Target, a PepSY domain-containing protein from an unclassified Hyphomicrobium (possibly one domain of it): MHPLFKAFIVAGLAGVLPGPSAADTPSGLADLAGVKGRDGESELLARGYTFHHGAEAKNGKITVWWNGVTQSCVEVLTQDGRYAAITTAPVKECEGDPR

Starting design, a 92-residue minibinder: SRERAERQYRFFVRELKEAGFDEGDFVDLFAKLFARRAELKAEGPAAAAALAQVESNIAQVERLLVLYQEDNPGFADRVFPRIRPRIRRAAQ

Modelled complex:
């Protein structure tokens, strides 16, 4: 019998799904959820992510980051000075020149 | 294009300043990146992709530091001595 005991884990991940197209947080970055923006940006740069581009958003700021080793494009939403969401973005969002 | 890239770096500098990123943060970040670069160089050709990425990260942080100085005179001059530039030029 498979108790939905994973449900405790599933419930945890389901609690915040605002961005459907890039909903998952890379496991290597989960520890940055909720950190102050300065700490998050320092860690991303130290972990091999380069800043690609950013934009003002209605509720904060979005920054987009590229890691060429893992071939990962990551979008970070910062609200009230803290990392509110960290989600995998389509690789094409990190391709080409920043706008 | 270079103009678009520069606008994005300036956006990022504003973001860092709003987040309170200061001289110590630059010093600590460079120290981590330089240490990682040295490790990767010692690993040889198998680490080439990771080394290229670290070099790219270092270049990006250097660019941010230069832009920080435009809005904060003397900022880079206060950071560079603290990232321990080995006196390697005298040994060249």
């Amino acid at each position: 019998m498979h108790p939905l005991f994973k449900a405790f884990i599933v419930a945890g991940l389901a609690g915040v799904l605002p961005g459907p197209s890039a909903a998952d947080t890379p496991s290597g970055l989960a520890d940055l959820a909720g950190v102050k923006g300065r700490d998050g940006e320092s860690e991303l740069l130290a972990r091999g992510y380069t800043f690609h581009h950013g934009a003002e958003a209605k509720n904060g700021k979005i920054t987009v980051w590229w890691n060429g080793v893992t071939q990962s494009c990551v979008e970070v939403l910062t609200q009230d000075g803290r990392y509110a969401a960290i989600t995998t973005a389509p690789v094409k969002e990190c391709e080409g020149d920043p706008r | 294009s270079r103009e678009r890239a520069e606008r994005q770096y300036r956006f990022f500098v504003r973001e860092l300043k709003e987040a309170g990123f200061d001289e110590g943060d630059f010093v600590d970040l460079f120290a981590k990146l330089f240490a990682r670069r040295a490790e990767l160089k010692a690993e040889g050709p198998a680490a080439a992709a990771a080394l290229a990425q670290v070099e790219s990260n270092i270049a990006q942080v250097e660019r941010l530091l230069v832009l920080y100085q435009e809005d904060n005179p003397g900022f880079a001059d206060r950071v560079f001595p603290r990232i321990r530039p080995r006196i390697r030029r005298a040994a060249q």

The site on the target comprised a helical stretch from G37 to A46, neighboring strands bearing F51, H53 to E56, K61, T63 and W65, and loop residues including G48, Y49, D97 and P98. The binder's first helix lay against the strands and the target's E41, its second ran along the helical stretch, and its third made hydrogen bonds to the target backbone around G48 and F51.

All structures and effects described here came from computation, and none was measured experimentally. Each design was made from the best one so far, called the template, and compared with it.

## Design 1: L33→I

L33→I, in the binder's second helix, was predicted to weaken binding. Leucine had rested against the target's A46, whereas isoleucine only grazed L45 and A46. Isoleucine branches closer to the backbone and suits helices less well, which may have loosened the fit. A new hydrogen bond from the binder's Q53 to the target's T50 did not compensate, and the starting design remained the template.

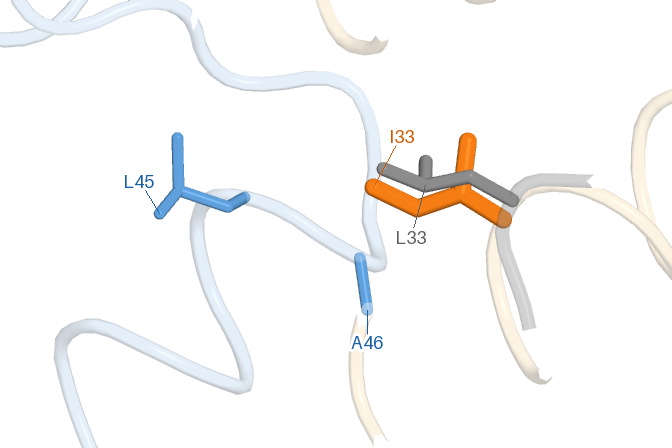
L33→I beside the target's L45 and A46, with the old side chain in gray, the new one in orange and target residues in blue. Dashes in these pictures mark polar contacts in a single prediction; the description keeps to bonds found in a majority of the models.

## Design 2: N72→E

N72→E, in a binder loop, was computed to be favorable. Neither asparagine nor glutamate made a lasting contact with the target, so the contacts did not explain the gain. An indirect effect of the added charge on the binder was one possibility. This design became the template.

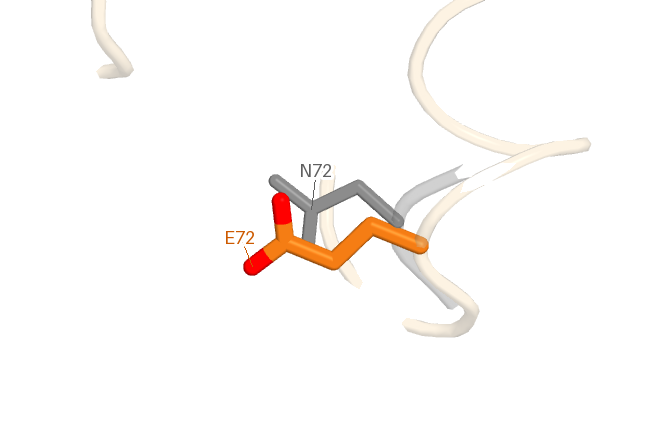
N72→E, with no target residue near enough to be drawn.

## Design 3: K32→L

With K32→L in the second helix, the modelled interaction got much weaker. Lysine had formed a salt bridge with the target's E43 while lying against A46. Leucine kept only the A46 contact, and the binder's L29 also lost touch with the target's S42. The charge pair was probably what mattered, since a hydrocarbon side chain offers a carboxylate no partner. The substitution was dropped.

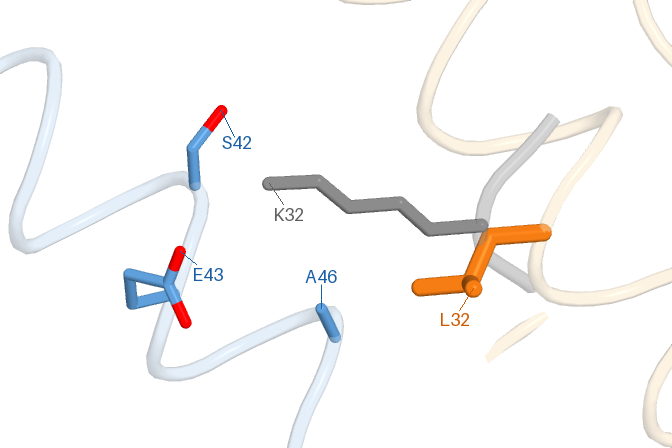
K32→L with the target's S42, E43 and A46.

## Design 4: L33→I

L33→I, now in the template carrying E72, was again expected to hurt. As before, leucine's contact with the target's A46 gave way to a marginal approach to L45 and A46. The same result in both backgrounds suggested that side-chain shape mattered here even at equal size, and leucine was retained.

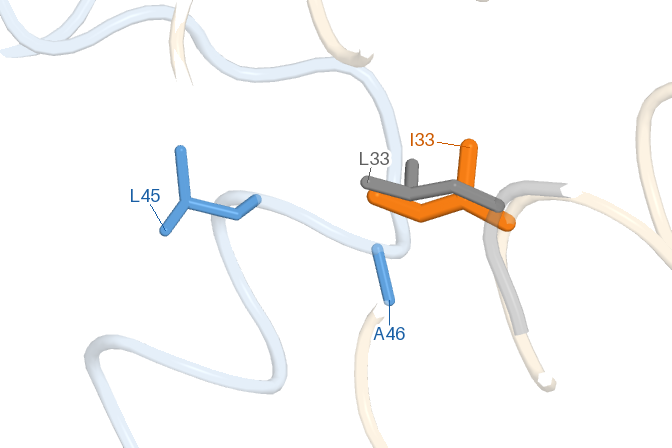
L33→I in the E72 background, near the target's L45 and A46.

## Design 5: F12→M

F12→M, in the first helix, was computed to be unfavorable. Phenylalanine had sat against the target's E41, F51 and W65, and methionine reached the same residues. The difference presumably lay in the quality of the packing, as a flexible chain offers aromatic neighbors less flat surface than a rigid ring does. The template was unchanged.

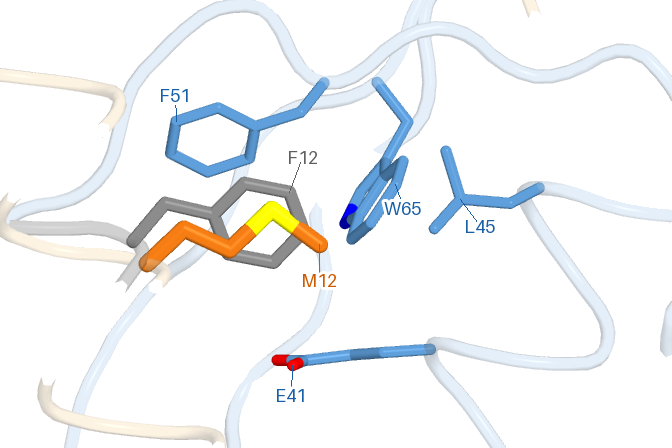
F12→M among the target's E41, L45, F51 and W65.

## Design 6: A19→R

A19→R, late in the first helix, left predicted binding about the same. Arginine kept alanine's contact with the target's R38 and extended to T78. Elsewhere, the binder's E15 came near the similarly charged E56 of the target, and its L29 left S42. The position evidently had room for a long side chain, although a positive charge beside R38 may have offset the extra contact. Alanine stayed in the template.

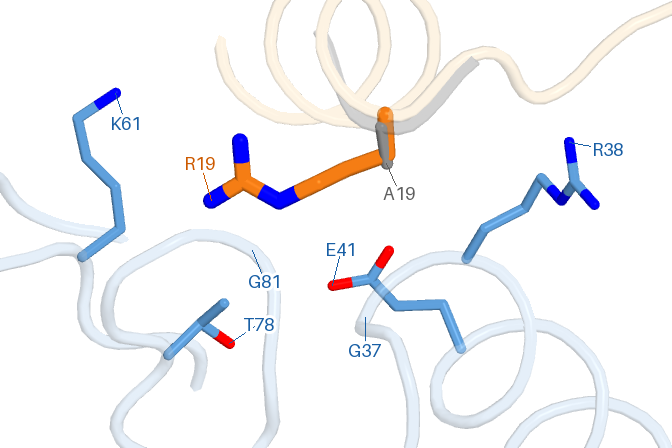
A19→R with the target's G37, R38, E41, K61, T78 and G81.

## Design 7: L16→N

L16→N, also in the first helix, was predicted to weaken binding greatly. Leucine had lain against the target's E41, and asparagine made a hydrogen bond to it instead. The binder's N57 also lost its hydrogen bond to the backbone of the target's L45. The new polar contact was apparently a poor exchange for leucine's nonpolar bulk and stronger helix preference, and it was not kept.

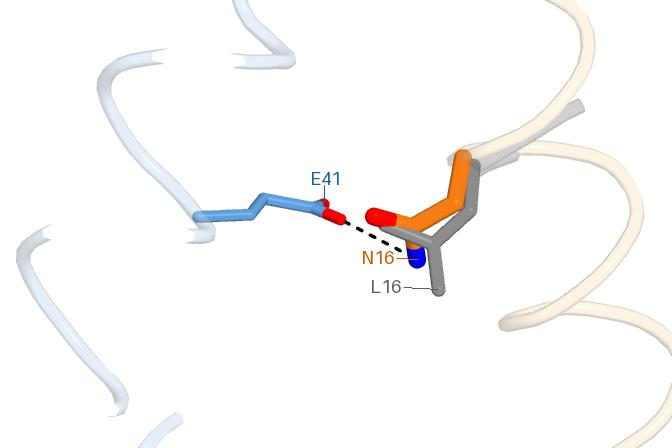
L16→N next to the target's E41.

## Design 8: Y9→R

The modelled interaction became much weaker with Y9→R in the first helix. Neither residue touched the target consistently, so direct contacts did not account for the loss. Elsewhere, the binder's A19 gained contact with the target's G37, but L29 parted from the target's S42 and N57 lost its hydrogen bond to the Y49 backbone. Tyrosine may have helped hold the binder's helices in position, and it was retained.

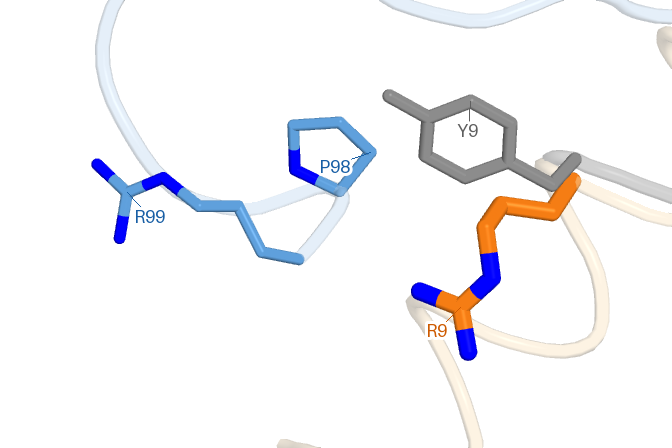
Y9→R with the target's P98 and R99.

## Design 9: F12→Y

F12→Y was computed to be strongly unfavorable. The ring still met the target's F51 and W65, but a hydrogen bond to E41 replaced the packing against that residue, and the binder's A19 newly touched the target's G37. The hydroxyl may have been costly to bury or too large for the space. As at position 16, a hydrogen bond to E41 accompanied a large predicted loss. The template kept F12.

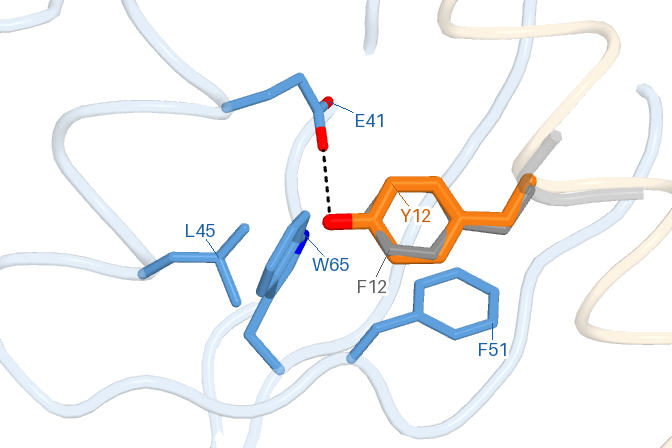
F12→Y among the target's E41, L45, F51 and W65.

## Design 10: A19→E

A19→E was expected to help. Where alanine had touched only the target's R38, glutamate lay against both G37 and R38 and accepted a hydrogen bond from the R38 backbone. It also approached the target's negatively charged E41, without cancelling the gain. Since arginine had brought no benefit, the advantage probably came from an acidic group suited to the surroundings of R38 rather than from length alone. This design, carrying E19 and E72, became the template.

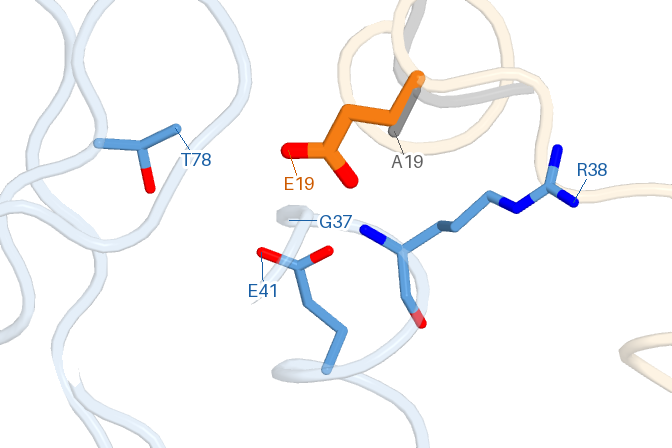
A19→E with the target's G37, R38, E41 and T78.

## Design 11: L29→Y

L29→Y, in the second helix, was predicted to weaken binding sharply. Leucine had fitted against S42, L45 and A46 of the target helix, while tyrosine reached only L45. The binder's L16 also lost contact with the target's E41, and E19 lost its hydrogen bond to the R38 backbone. The ring was likely too bulky to sit between the helices without displacing its neighbors, and the substitution was discarded.

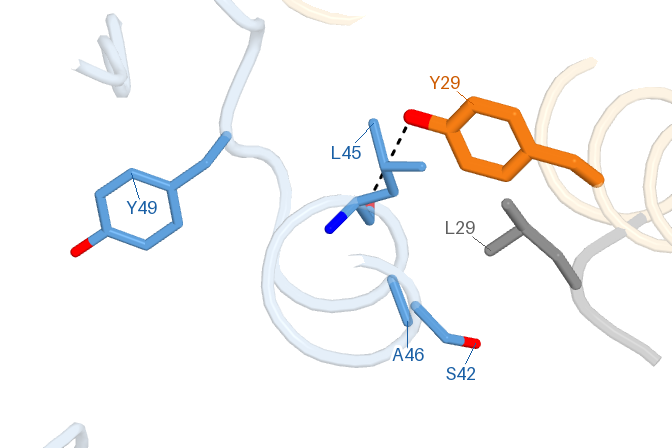
L29→Y with the target's S42, L45, A46 and Y49.

## Design 12: A5→L

A5→L, early in the first helix, was computed to be roughly neutral. Alanine had only brushed the target's P98, and leucine found no stable partner, although the binder's F11 gained contact with the target's E56. Added nonpolar surface seemed to be of little use at this edge of the interface. The template was unchanged.

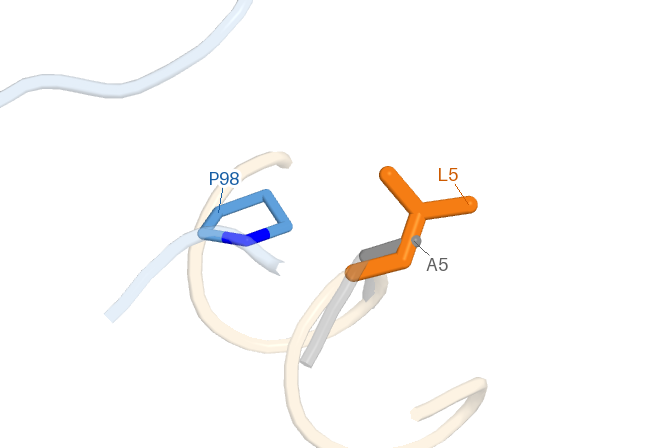
A5→L near the target's P98.

## Design 13: L33→E

L33→E was expected to hurt considerably. In this template, leucine made only faint contact with the target's L45 and A46, as did glutamate, so the main changes lay elsewhere. The binder's Y9 gained packing and a backbone hydrogen bond with the target's F51, and Q60 reached L45. However, the binder's F21 left R38, L29 left S42, and K32 lost its salt bridge to E43. Together with the isoleucine results, this suggested that leucine helped seat the second helix, which a charge in a nonpolar setting disturbed more severely. L33 was kept.

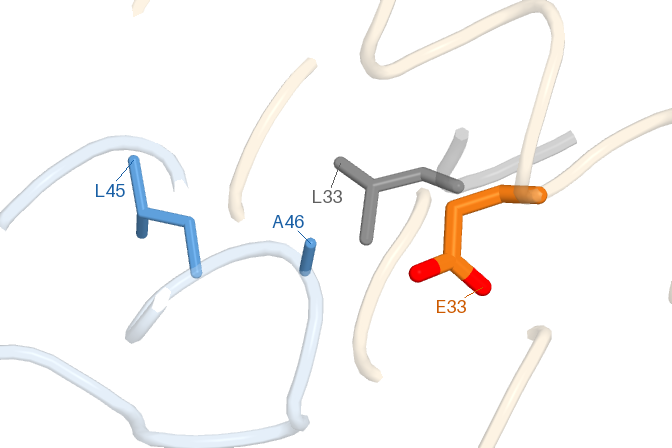
L33→E beside the target's L45 and A46.

## Design 14: F12→E

With F12→E, the modelled interaction got weaker. Glutamate still touched the target's F51, but it lost W65 and placed a negative charge near E41. The binder's L29 also separated from the target's S42, and N57 lost a hydrogen bond to T50. All the replacements tried were consistent with a preference for a plain aromatic ring, although the contacts did not explain why glutamate fared less badly than tyrosine. Phenylalanine remained.

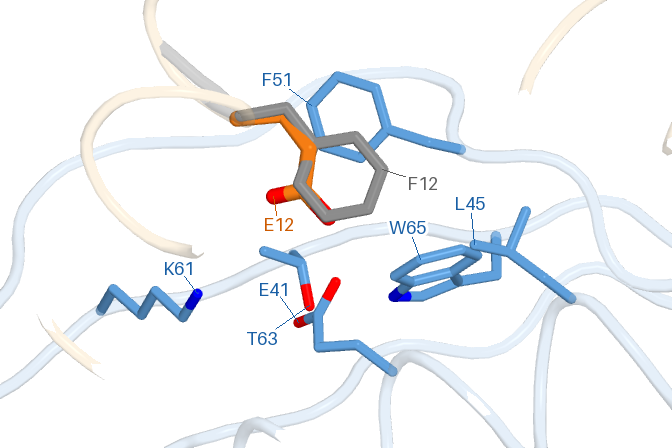
F12→E with the target's E41, L45, F51, K61, T63 and W65.

## Design 15: E15→P

E15→P, within the first helix, was computed to be highly unfavorable. Glutamate had lain along the target's K61 and formed a salt bridge with it, whereas proline scarcely reached it. The binder's F12 gained contact with L45, but Q8 lost its contacts with the target's H53 and P98 and its hydrogen bond to the G54 backbone. Proline lacks the amide hydrogen that a helix needs, so distortion probably added to the cost of the lost charge pair. The substitution was not adopted.

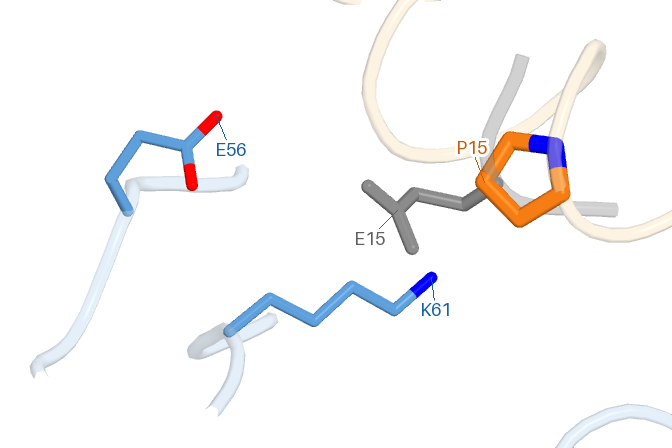
E15→P with the target's E56 and K61.

## Design 16: F11→W

F11→W, in the first helix, was predicted to strengthen binding. Phenylalanine had covered the target's G54 and A55, and tryptophan kept these contacts while extending to F51, K61 and T63. The small glycine and alanine presumably left room for the larger ring to spread across the strands. The gain came despite the loss of the binder's L29 contact with S42 and of hydrogen bonds from Q53 and N57 to the target's T50. The substitution was carried forward.

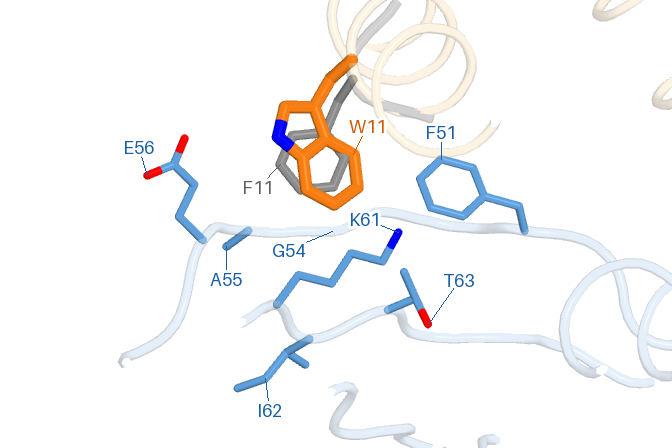
F11→W with the target's F51, G54, A55, E56, K61, I62 and T63.

## Final design and preferences of the site

The best design overall carried F11→W + A19→E + N72→E: SRERAERQYRWFVRELKEEGFDEGDFVDLFAKLFARRAELKAEGPAAAAALAQVESNIAQVERLLVLYQEDEPGFADRVFPRIRPRIRRAAQ

Its predicted binding was much stronger than that of the starting design, and its interface was modelled with confidence. In this model, the binder's E19 formed a salt bridge with the target's K61, while its hydrogen bond to the R38 backbone was no longer seen.

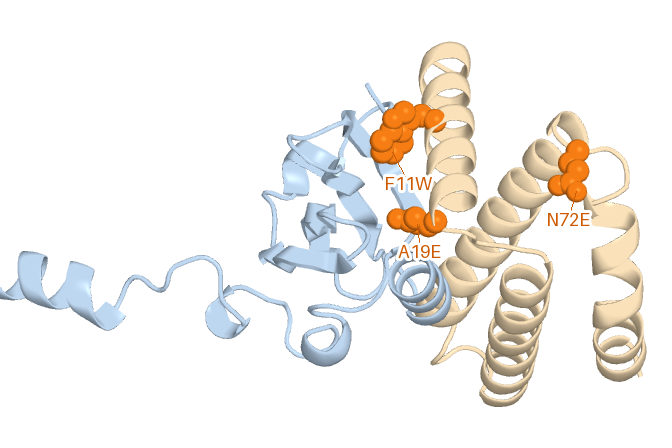
The whole final complex, with the target in pale blue, the binder in pale orange and the side chains that differ from the start as orange spheres.

The predictions favored aromatic residues against the target's strands: tryptophan at binder position 11, over G54 and A55, and phenylalanine at 12, against F51 and W65. Along the target helix they favored leucine at binder positions 16, 29 and 33. Around this core they favored complementary charges, with the binder's E15 facing K61, E19 near R38 and K61, and K32 facing E43. The binder's Y9 and E72 were also preferred, though neither had a steady target contact. Its Q8, Q53, N57 and Q60 made hydrogen bonds to the target backbone in both the starting and final models, but were never varied.

The predictions argued against trading packing on the target's E41 for a hydrogen bond, placing a bulky ring at binder position 29 or isoleucine or glutamate at 33, removing the charge at 32, and putting proline at 15. Larger side chains were computed to help where they added contacts of suitable chemistry, as with W11 and E19, while size alone, as with L5 or R19, brought no predicted benefit.